How do you get an antibody to grip a site made mostly of beta strands, where exposed tryptophans sit among charged and polar side chains? The rings offer nonpolar surface, but covering them also takes water away from their polar neighbours. That is the problem posed by this target, a transthyretin-like family protein from Trichinellida.

Target sequence: MRFRVFILFTLTIIHTITPSEGRTRCVKAIGKLICKANATHAVDVEIELFDDDGFLNPDDQMGWTTSNDDGTFHVEGCGYDFLSDPDPYLKIWHACGGGSHRYYRTPIQMIFQPEVNDFGEIVLDQE

Starting antibody Fv: VH: EVQLVESGGGLVQPGGSLRLSCAASGFTFSLYIMHWVRQAPGKGLEWVAYINPGDGKTSYADSVKGRFTISADTSKNTAYLQMNSLRAEDTAVYYCARIEVSVPKIFDYWGQGTLVTVSS VL: DIQMTQSPSSLSASVGDRVTITCRASQSIDDRLAWYQQKPGKAPKLLIYSASTLESGVPSRFSGSRSGTDFTLTISSLQPEDFATYYCQQTAIKPFTFGQGTKVEIK

In silico complex, binder last:
């Protein structure tokens, strides 16, 4: 199914305004968590890979992992957006520096398999 | 149809060992974190351990750490709980349950359980 | 460890009654709370997750709510099949602890 396009002779180049078909795209996200206050607070930390579905839908979780003993992580998942590619980002559920657990949310980074989506070093207690 | 079938329970003396199995079918095994939850007779539920078959990461309750080992064989869609140095307080029905990796932390399906009795 | 204090530990009710069960977490768990129903000799069954979201196939007479660290399961009109033990569980911080359970019995 697809769409509706009226490609008339007058719009041979520019008249192809098709609704973007949804795409299933997969992400391999990597990075390293840093907690300056206490390095052990970056170990076994929950990392959630999300698709930012915009205002029309709640964000979908694409994957989940926990950080390694050195703070590194690797999480994979696939997402589907009706109108475009998925908008992947990470949510990190942590208690770096003590206190109650809270989320750290990364910016969206649209890098899909077969490329590696490297979020680099994520400093959980950055000001 | 989703199925989780536990097996390997039985009567064992204190200090003994048992290996429980949780055979899974009807879903993509690598997309689920497999858990063991136990319930002593007449008591409430106690989380025991989990394994993520996708990356092999595990976690254990303090009450079983060092004595129990969770593992998974993705080619057989089966999770295992190796229980060593068993104690009377380990007597319980052991359930396996699943949590979808991509959705937070709900046990949407449980097996029927297998009884472990630790008694002289 | 996060302690989940569930109350009451038991109650007696009649068919058609409104039943309320509460769970208090010893610290903030956001909305990472689930409710389960367990009948004798059976595995627990998921009713509600994320504090208030009804699991597929669960009757609409079940509902969940949150106020801070206080969580409530409500059965609006108790049915014969609802006589069971109910558990809350937090999944915010390992170990993922359960409340001690609430047994709902026929009056």
């Amino acid at each position: 199914m697809r769409f509706r396009v009226f490609i008339l002779f007058t719009l041979t180049i520019i008249h192809t305004i098709t609704p973007s078909e949804g795409r299933t795209r997969c992400v391999k996200a990597i990075g390293k968590l840093i907690c300056k206050a206490n390095a052990t607070h970056a170990v076994d930390v929950e990392i959630e890979l999300f698709d930012d579905d915009g205002f029309l839908n709640p964000d979908d979780q694409m994957g989940w992992t926990t950080s390694n003993d050195d703070g590194t992580f690797h999480v994979e998942g696939c997402g589907y957006d009706f109108l475009s590619d998925p908008d992947p980002y990470l949510k990190i559920w942590h208690a770096c520096g003590g206190g109650s657990h809270r989320y750290y949310r990364t910016p969206i980074q649209m890098i899909f398999q077969p490329e590696v989506n490297d979020f680099g070093e994520i400093v959980l207690d950055q000001e | 149809e989703v199925q989780l079938v536990e097996s390997g329970g039985g009567l064992v003396q204190p200090g003994g060992s048992l290996r429980l199995s949780c055979a899974a079918s009807g879903f993509t095994f690598s997309l689920y974190i497999m858990h063991w939850v136990r319930q002593a007779p007449g008591k409430g539920l106690e989380w025991v351990a989990y394994i993520n078959p996708g990356d092999g990461k595990t976690s254990y309750a303090d009450s079983v750490k060092g004595r129990f080992t969770i593992s998974a064989d993705t080619s057989k869609n089966t999770a295992y709980l190796q229980m060593n140095s068993l104690r009377a307080e380990d007597t319980a029905v052991y359930y396996c349950a699943r949590i979808e990796v991509s959705v937070p932390k709900i046990f949407d399906y449980w097996g029927q359980g297998t009884l472990v009795t630790v008694s002289s | 460890d996060i302690q989940m204090t569930q109350s009451p530990s038991s109650l007696s009710a009649s068919v058609g009654d409104r039943v309320t069960i509460t769970c208090r977490a010893s610290q903030s768990i956001d909305d990472r709370l689930a409710w389960y129903q367990q009948k004798p000799g059976k595995a627990p069954k998921l009713l509600i997750y994320s504090a208030s979201t009804l699991e597929s196939g669960v009757p609409s007479r079940f509902s969940g709510s949150r106020s801070g660290t206080d969580f409530t399961l409500t059965i609006s009109s108790l049915q014969p099949e609802d006589f069971a033990t109910y558990y809350c569980q937090q999944t915010a911080i390992k170990p993922f602890t359960f409340g001690q359970g609430t047994k709902v019995e026929i009056k």

All structures here are predicted, and the binding outcomes are computed from them, not measured. Numbering is sequential along each chain, with no antibody scheme applied. Binder residues are marked VH or VL, and all others are the target's. Each candidate is compared with its parent, the best design so far.

In the starting model, VH I33, V101 and K105 lie against target W64, while VL D30 and R32 lie against target W93.

### Candidate 1

The edits are VH K57L, VH V101F and VL K94N. In the parent, VH K57 (CDR-H2) hydrogen-bonds to target T65, T66 and N68, VH V101 (CDR-H3) contacts target Q61 and W64, and VL K94 (CDR-L3) pairs with target D44.

This binder is predicted to stick far worse than the parent. It cannot be placed reliably, though losing both lysines' polar contacts is a plausible cost.

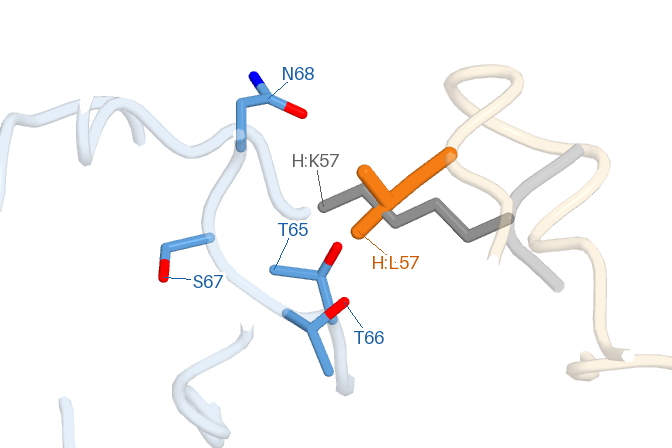
VH K57L beside target T65, T66 and N68, with the old side chain gray, the new one orange and target residues blue. Each close-up shows one of several predicted models, with close polar atoms joined by dashes; the text counts only contacts that most of the models share.

### Candidate 2

Next come VH V103G, VL I93V and VL K94R. VH V103 (CDR-H3) grazes target Q61, VL I93 rests on target H101, and VL K94 pairs with target D44.

The computed binding call is greatly improved, and this becomes the parent. In a shifted pose, VH G103 bonds backbone to backbone with target M62, VL V93 touches target E46 and H101, and VL R94 forms salt bridges and hydrogen bonds with target D44 and E46. VL R32 loses its bridges to target E46 and E48. Glycine probably lets the loop approach the strand, and arginine's broad guanidinium can span neighbouring acids, but no edit is tested alone.

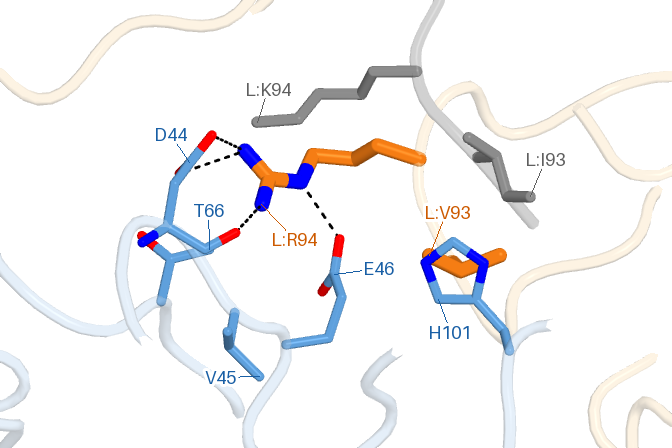
VL K94R and VL I93V with target D44, E46 and H101.

### Candidate 3

This combines VH G103Y, VH K105F and VL R32M. VH G103 bonds to target M62, VH K105 bridges target E46 and E48, and VL R32 (CDR-L1) contacts target F50 and Q61.

The predicted verdict is strongly detrimental, with no dependable pose. Phenylalanine cannot compensate the acids, and tyrosine may crowd the close backbone approach.

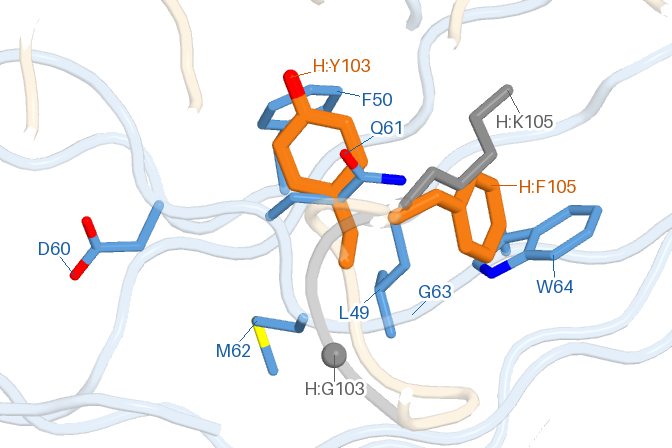
VH K105F and VH G103Y laid onto the parent's pose, near target Q61, M62 and W64.

### Candidate 4

Consider VH P104I, VL V93Q and VL F96R. VH P104 brushes target Q61, VL V93 meets target E46 and H101, and VL F96 lies against target W64.

Modelled affinity is sharply lowered. No trustworthy complex emerges, so a loosened CDR-H3 and a poorly accommodated charge beside the tryptophan are only guesses.

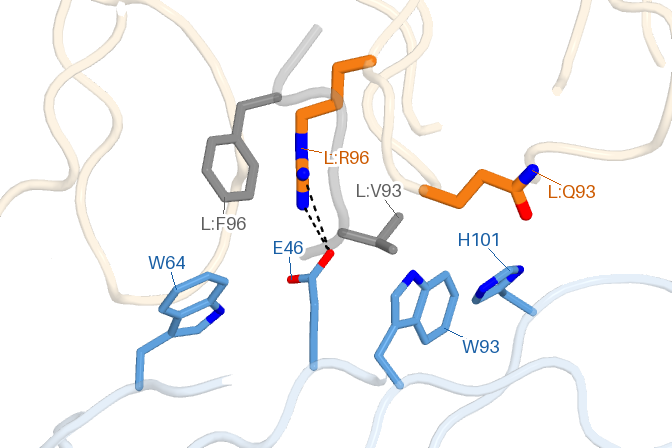
VL V93Q and VL F96R with target E46, W64, W93 and H101.

### Candidate 5

Here VL R32K accompanies the framework edit VL Y49A. The arginine contacts target F50 and Q61, and the tyrosine rests on target R2.

The predicted change in binding is a large decrease. VL K32 finds target E48 and Y103, but VL A49 holds nothing, and the pose shifts so that CDR-H3 loses its bonds to target M62 and E76. The new salt bridge apparently cannot repay those losses.

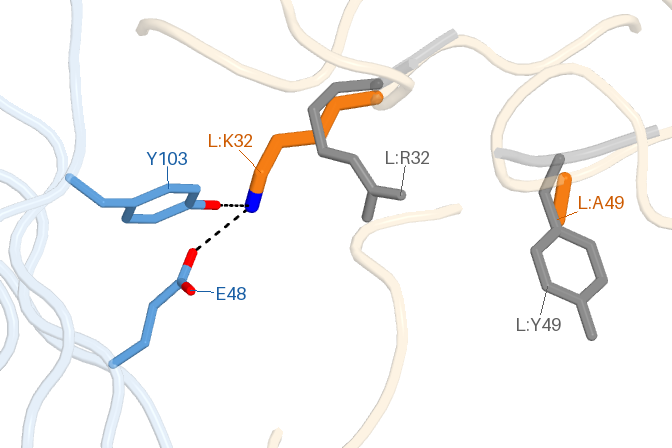
VL R32K and VL Y49A with target E48 and Y103, the parent laid onto the new pose.

### Candidate 6

The edits are VH G103E, VH K105E and VL R94K. The glycine bonds to target M62, while the two basic residues together engage target D44, E46 and E48.

Computationally, this binder compares very unfavorably with the parent. The pose moves, VH E103 merely skims target Q61, VH E105 has no lasting partner, and VL K94 keeps only target D44. Repulsion from the acidic patch probably contributes.

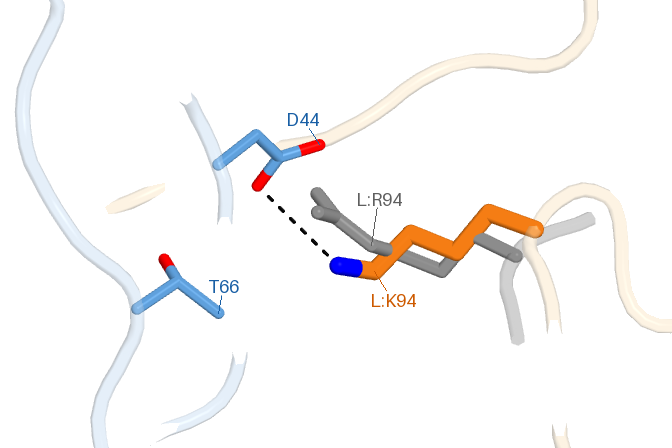
VL R94K with target D44 and T66, the parent laid onto the new pose.

### Candidate 7

This pairs VH S102G with VL I29T. The CDR-H3 serine hydrogen-bonds to the backbone of target E76, and the CDR-L1 isoleucine just reaches target W93.

The variant is expected to hold on far less well. VH G102 makes only glancing contacts, VL T29 makes no steady ones, and the shifted pose loses the bond to target M62. Consecutive glycines may leave CDR-H3 too flexible, although the threonine could also unsettle CDR-L1.

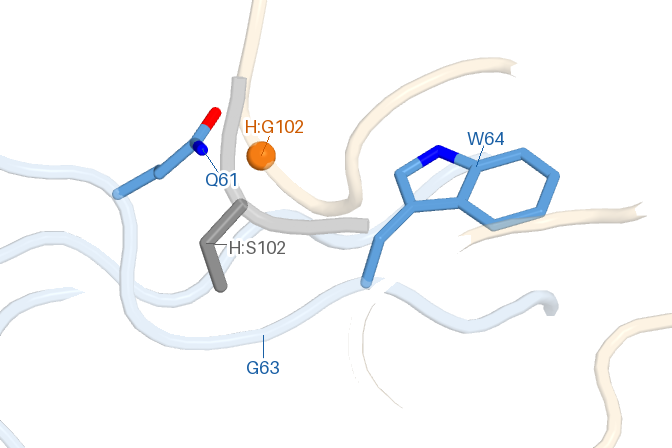
VH S102G with target Q61, G63 and W64, the parent laid onto the new pose.

### Candidate 8

Now take VH P104S and VL R32F. The proline lightly touches target Q61, while the arginine hydrogen-bonds to it and leans on target F50.

The modelled call is much weakened binding. Without a reliable pose, contacts cannot explain why, though removing proline may cost loop rigidity.

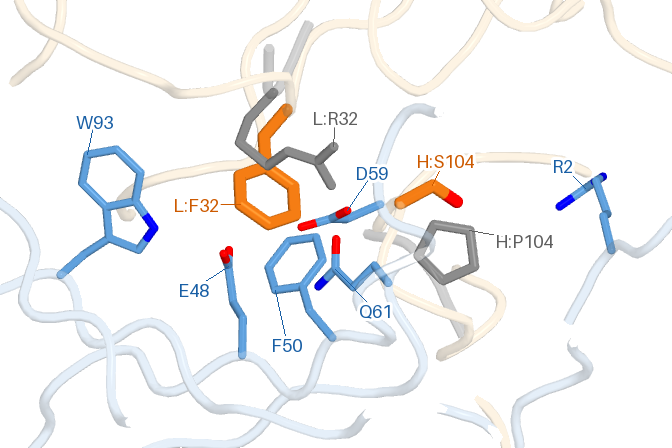
VL R32F and VH P104S laid onto the parent's pose, near target E48, F50, Q61 and W93.

### Candidate 9

The edits are VH Y50K, VH S102L and VH P104S. The CDR-H2 tyrosine sits against target W64, the serine bonds to target E76, and the proline grazes target Q61.

The computed verdict is heavily detrimental, and the binder's placement is uncertain. Lost aromatic packing and a freer CDR-H3 are both reasonable suspects.

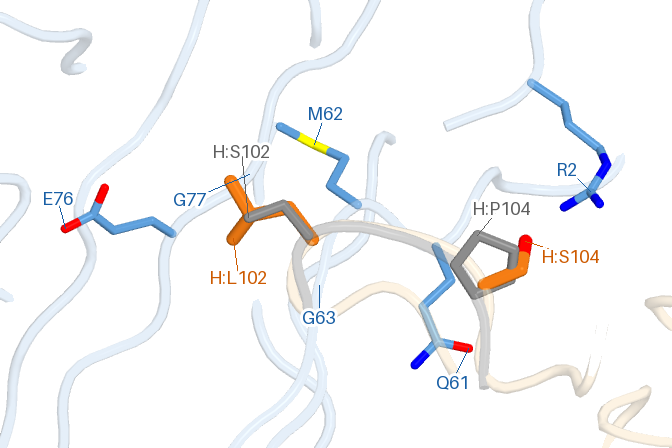
VH S102L and VH P104S laid onto the parent's pose, near target Q61, M62 and E76.

### Candidate 10

Consider VH I99V, VH G103S and VL V93E. VH I99 touches target W64, VH G103 bonds to target M62, and VL V93 contacts target E46 and H101.

Predicted affinity is lowered. VL E93 gains a hydrogen bond to target H101, but the pose shifts: VH V99 leaves target W64, VH S103 lacks the backbone bond, and VH K105 loses its bridge to target E46. Even small side-chain changes seem able to unseat CDR-H3.

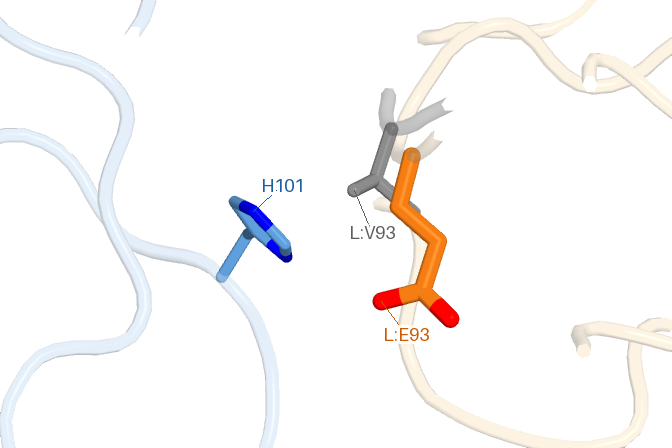
VL V93E with target H101, the parent laid onto the new pose.

### Candidate 11

Here the edits are VH P104Q and VL Q27H. Both old residues are marginal contacts, the proline with target Q61 and the CDR-L1 glutamine with target S100 and H101.

The expected change in binding is a decrease. VH Q104 packs against target Q61 and bonds to its backbone, while VL H27 makes no stable contact. The added contacts do not explain the result. Proline may be worth more for shaping the loop than for what it touches.

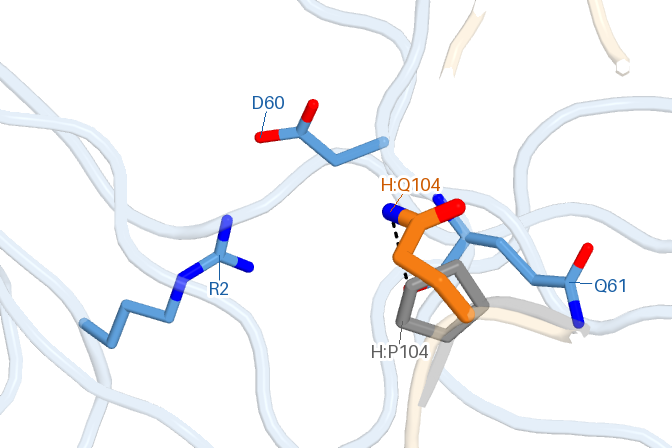
VH P104Q with target R2, D60 and Q61.

### Candidate 12

This combines VL R32E and VL E55Q. The arginine contacts target F50 and Q61, and the CDR-L2 glutamate has no regular target partner.

In the computation it binds more favorably than the parent, and both edits carry forward. VL E32 forms a salt bridge with target K91, and both packs against and hydrogen-bonds to target W93. These gains appear to outweigh the like charge of nearby target E48. VL Q55 still makes no steady contact, although an indirect contribution cannot be excluded.

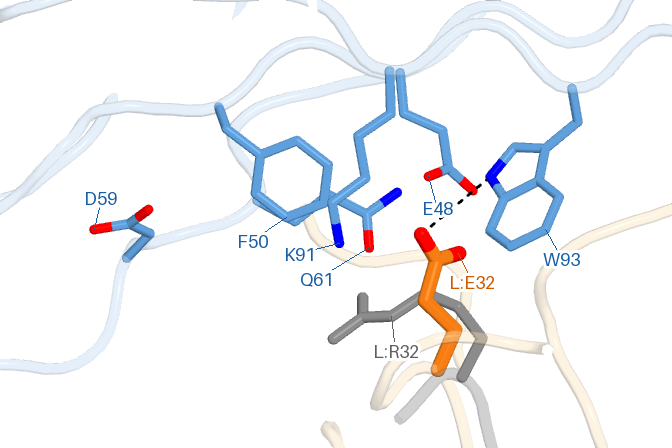
VL R32E with target E48, F50, Q61, K91 and W93.

### Candidate 13

The edits are VH I33T, VH S102F and VL A92P. The CDR-H1 isoleucine lies on target W64, the serine bonds to the backbone of target E76, and the CDR-L3 alanine touches target W93.

This binder is predicted to stick better, and it becomes the parent. VH T33 and VL P92 keep their tryptophan contacts, while VH F102 trades the hydrogen bond for packing against target E76. VH E100 gains a backbone hydrogen bond to target W64, which VL F96 no longer touches. Added surface and a stiffer CDR-L3 may both help, but their shares are unknown.

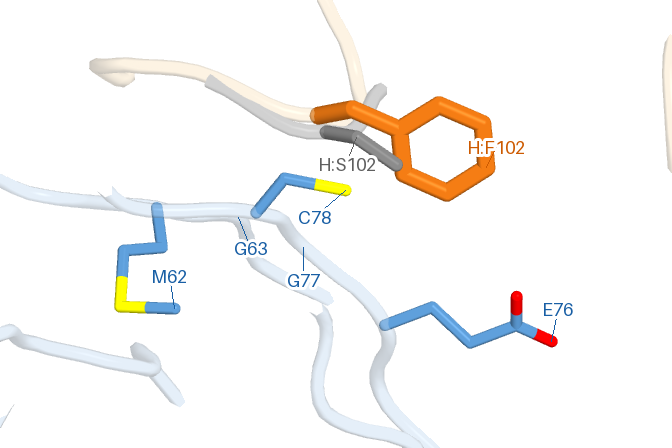
VH S102F with target M62, E76 and G77.

### Candidate 14

Next are VH G103F and VL P92F. The glycine pairs with the backbone of target M62, and the proline rests on target W93.

Predicted binding is severely weakened. The Fv docks differently, with VH F103 brushing target W93 and VL F92 against target A95 and H101. The parent's arrangement probably lacks room for one or both rings.

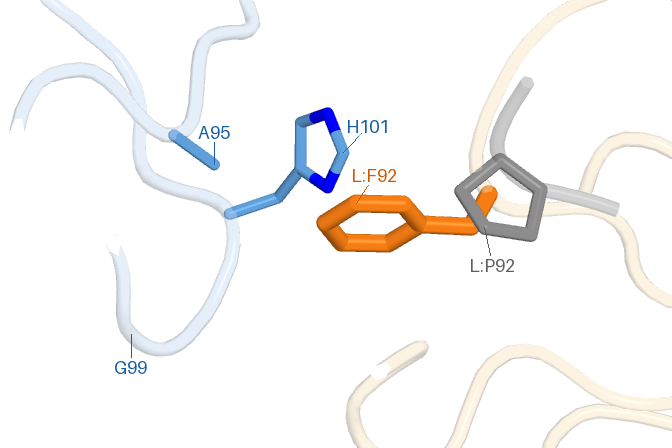
VL P92F with target A95, G99 and H101, the parent laid onto the new pose.

### Candidate 15

This carries VH K57N, VH G103Q and VL Q27F. In the parent, the lysine hydrogen-bonds to target T66 and N68, the glycine to target M62, and the glutamine to the backbone of target H101.

The modelled verdict is very detrimental. VH N57 and VH Q103 retain only faint contacts, while VL F27 lies against target S100 and H101. That packing seems a poor exchange for the lost hydrogen bonds.

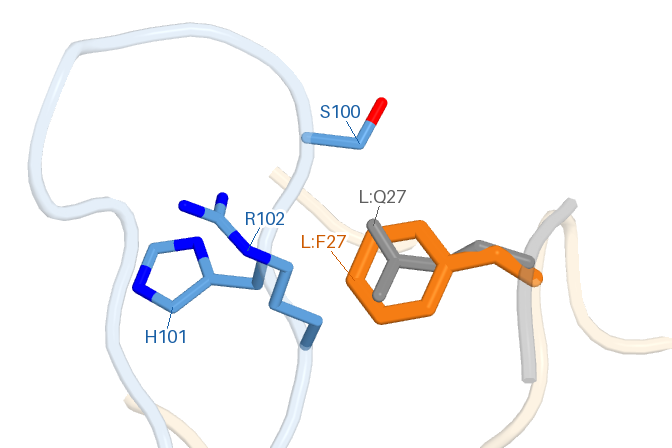
VL Q27F with target S100, H101 and R102.

### Candidate 16

Consider VH E100K, VL D30Y and VL V93I. VH E100 bonds through its backbone to target W64. VL D30 pairs with target K91 and contacts target W93 and Y103, and VL V93 touches target W93 and H101.

Computed affinity falls steeply. In a different pose, VH K100 has no steady partner, VL Y30 meets target G98 and G99, and VL I93 meets target H41. Losing the aspartate's salt bridge is one likely contributor.

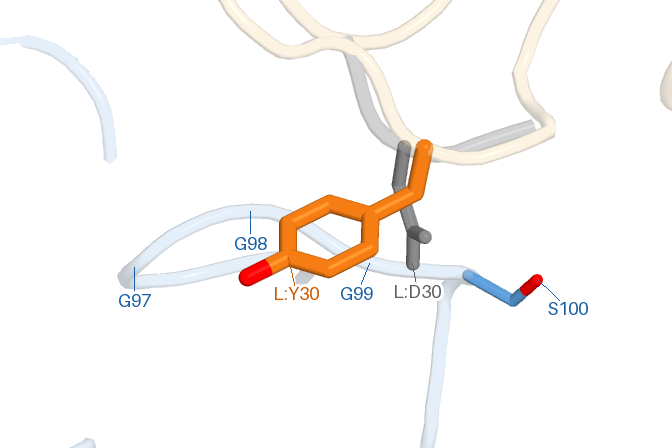
VL D30Y with target G98 and G99, the parent laid onto the new pose.

### Candidate 17

The edits are VH E100R, VH G103P and VL P92A. The two VH residues make backbone hydrogen bonds to target W64 and M62 respectively, and the VL proline contacts target W93.

The prediction is a large decrease in binding, with no credible pose. Proline lacks an amide hydrogen and restricts backbone angles, so it may be unable to reproduce the glycine's strand pairing. The other edits could also matter.

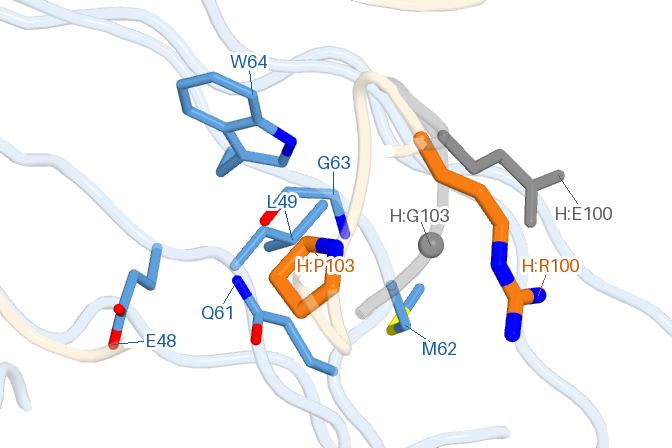
VH G103P and VH E100R laid onto the parent's pose, near target Q61, M62 and W64.

### What this target wants

Candidate 13 is the best design overall, with predicted binding far better than the start. It carries VH I33T, S102F and V103G, plus VL R32E, E55Q, A92P, I93V and K94R.

Final sequence: VH: EVQLVESGGGLVQPGGSLRLSCAASGFTFSLYTMHWVRQAPGKGLEWVAYINPGDGKTSYADSVKGRFTISADTSKNTAYLQMNSLRAEDTAVYYCARIEVFGPKIFDYWGQGTLVTVSS VL: DIQMTQSPSSLSASVGDRVTITCRASQSIDDELAWYQQKPGKAPKLLIYSASTLQSGVPSRFSGSRSGTDFTLTISSLQPEDFATYYCQQTPVRPFTFGQGTKVEIK

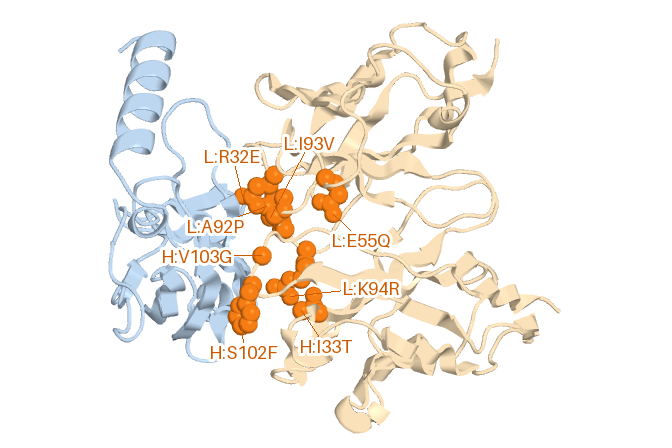
The whole final complex, with the target pale blue, the binder pale orange and side chains that differ from the start as orange spheres.

The predictions favor a CDR-H3 that pairs with the target's backbone, VH V101 with target W64 and VH G103 with target M62. Every candidate replacing that glycine or VH P104 fares worse in the models, though always alongside other edits. VH T33, Y50 and I99 supply packing around target W64, VH F102 fits an aromatic ring against target E76, and VH K57 offers a long hydrogen-bond donor to target T66 and N68.

They also favor matching charge locally. Basic VH K105 and VL R94 face target D44, E46 and E48, whereas acidic VL D30 and E32 face target K91. Compact VL P92 and V93 suit the surface around target W93, and polar VL Q27 reaches the backbone of target H101.

On this computed evidence, avoid adding a side chain at VH 103, removing the positive charge at VH 105, or putting large rings at VL 30 and VL 92. Be wary, too, of any new side-chain contact that comes at the expense of the backbone pairing.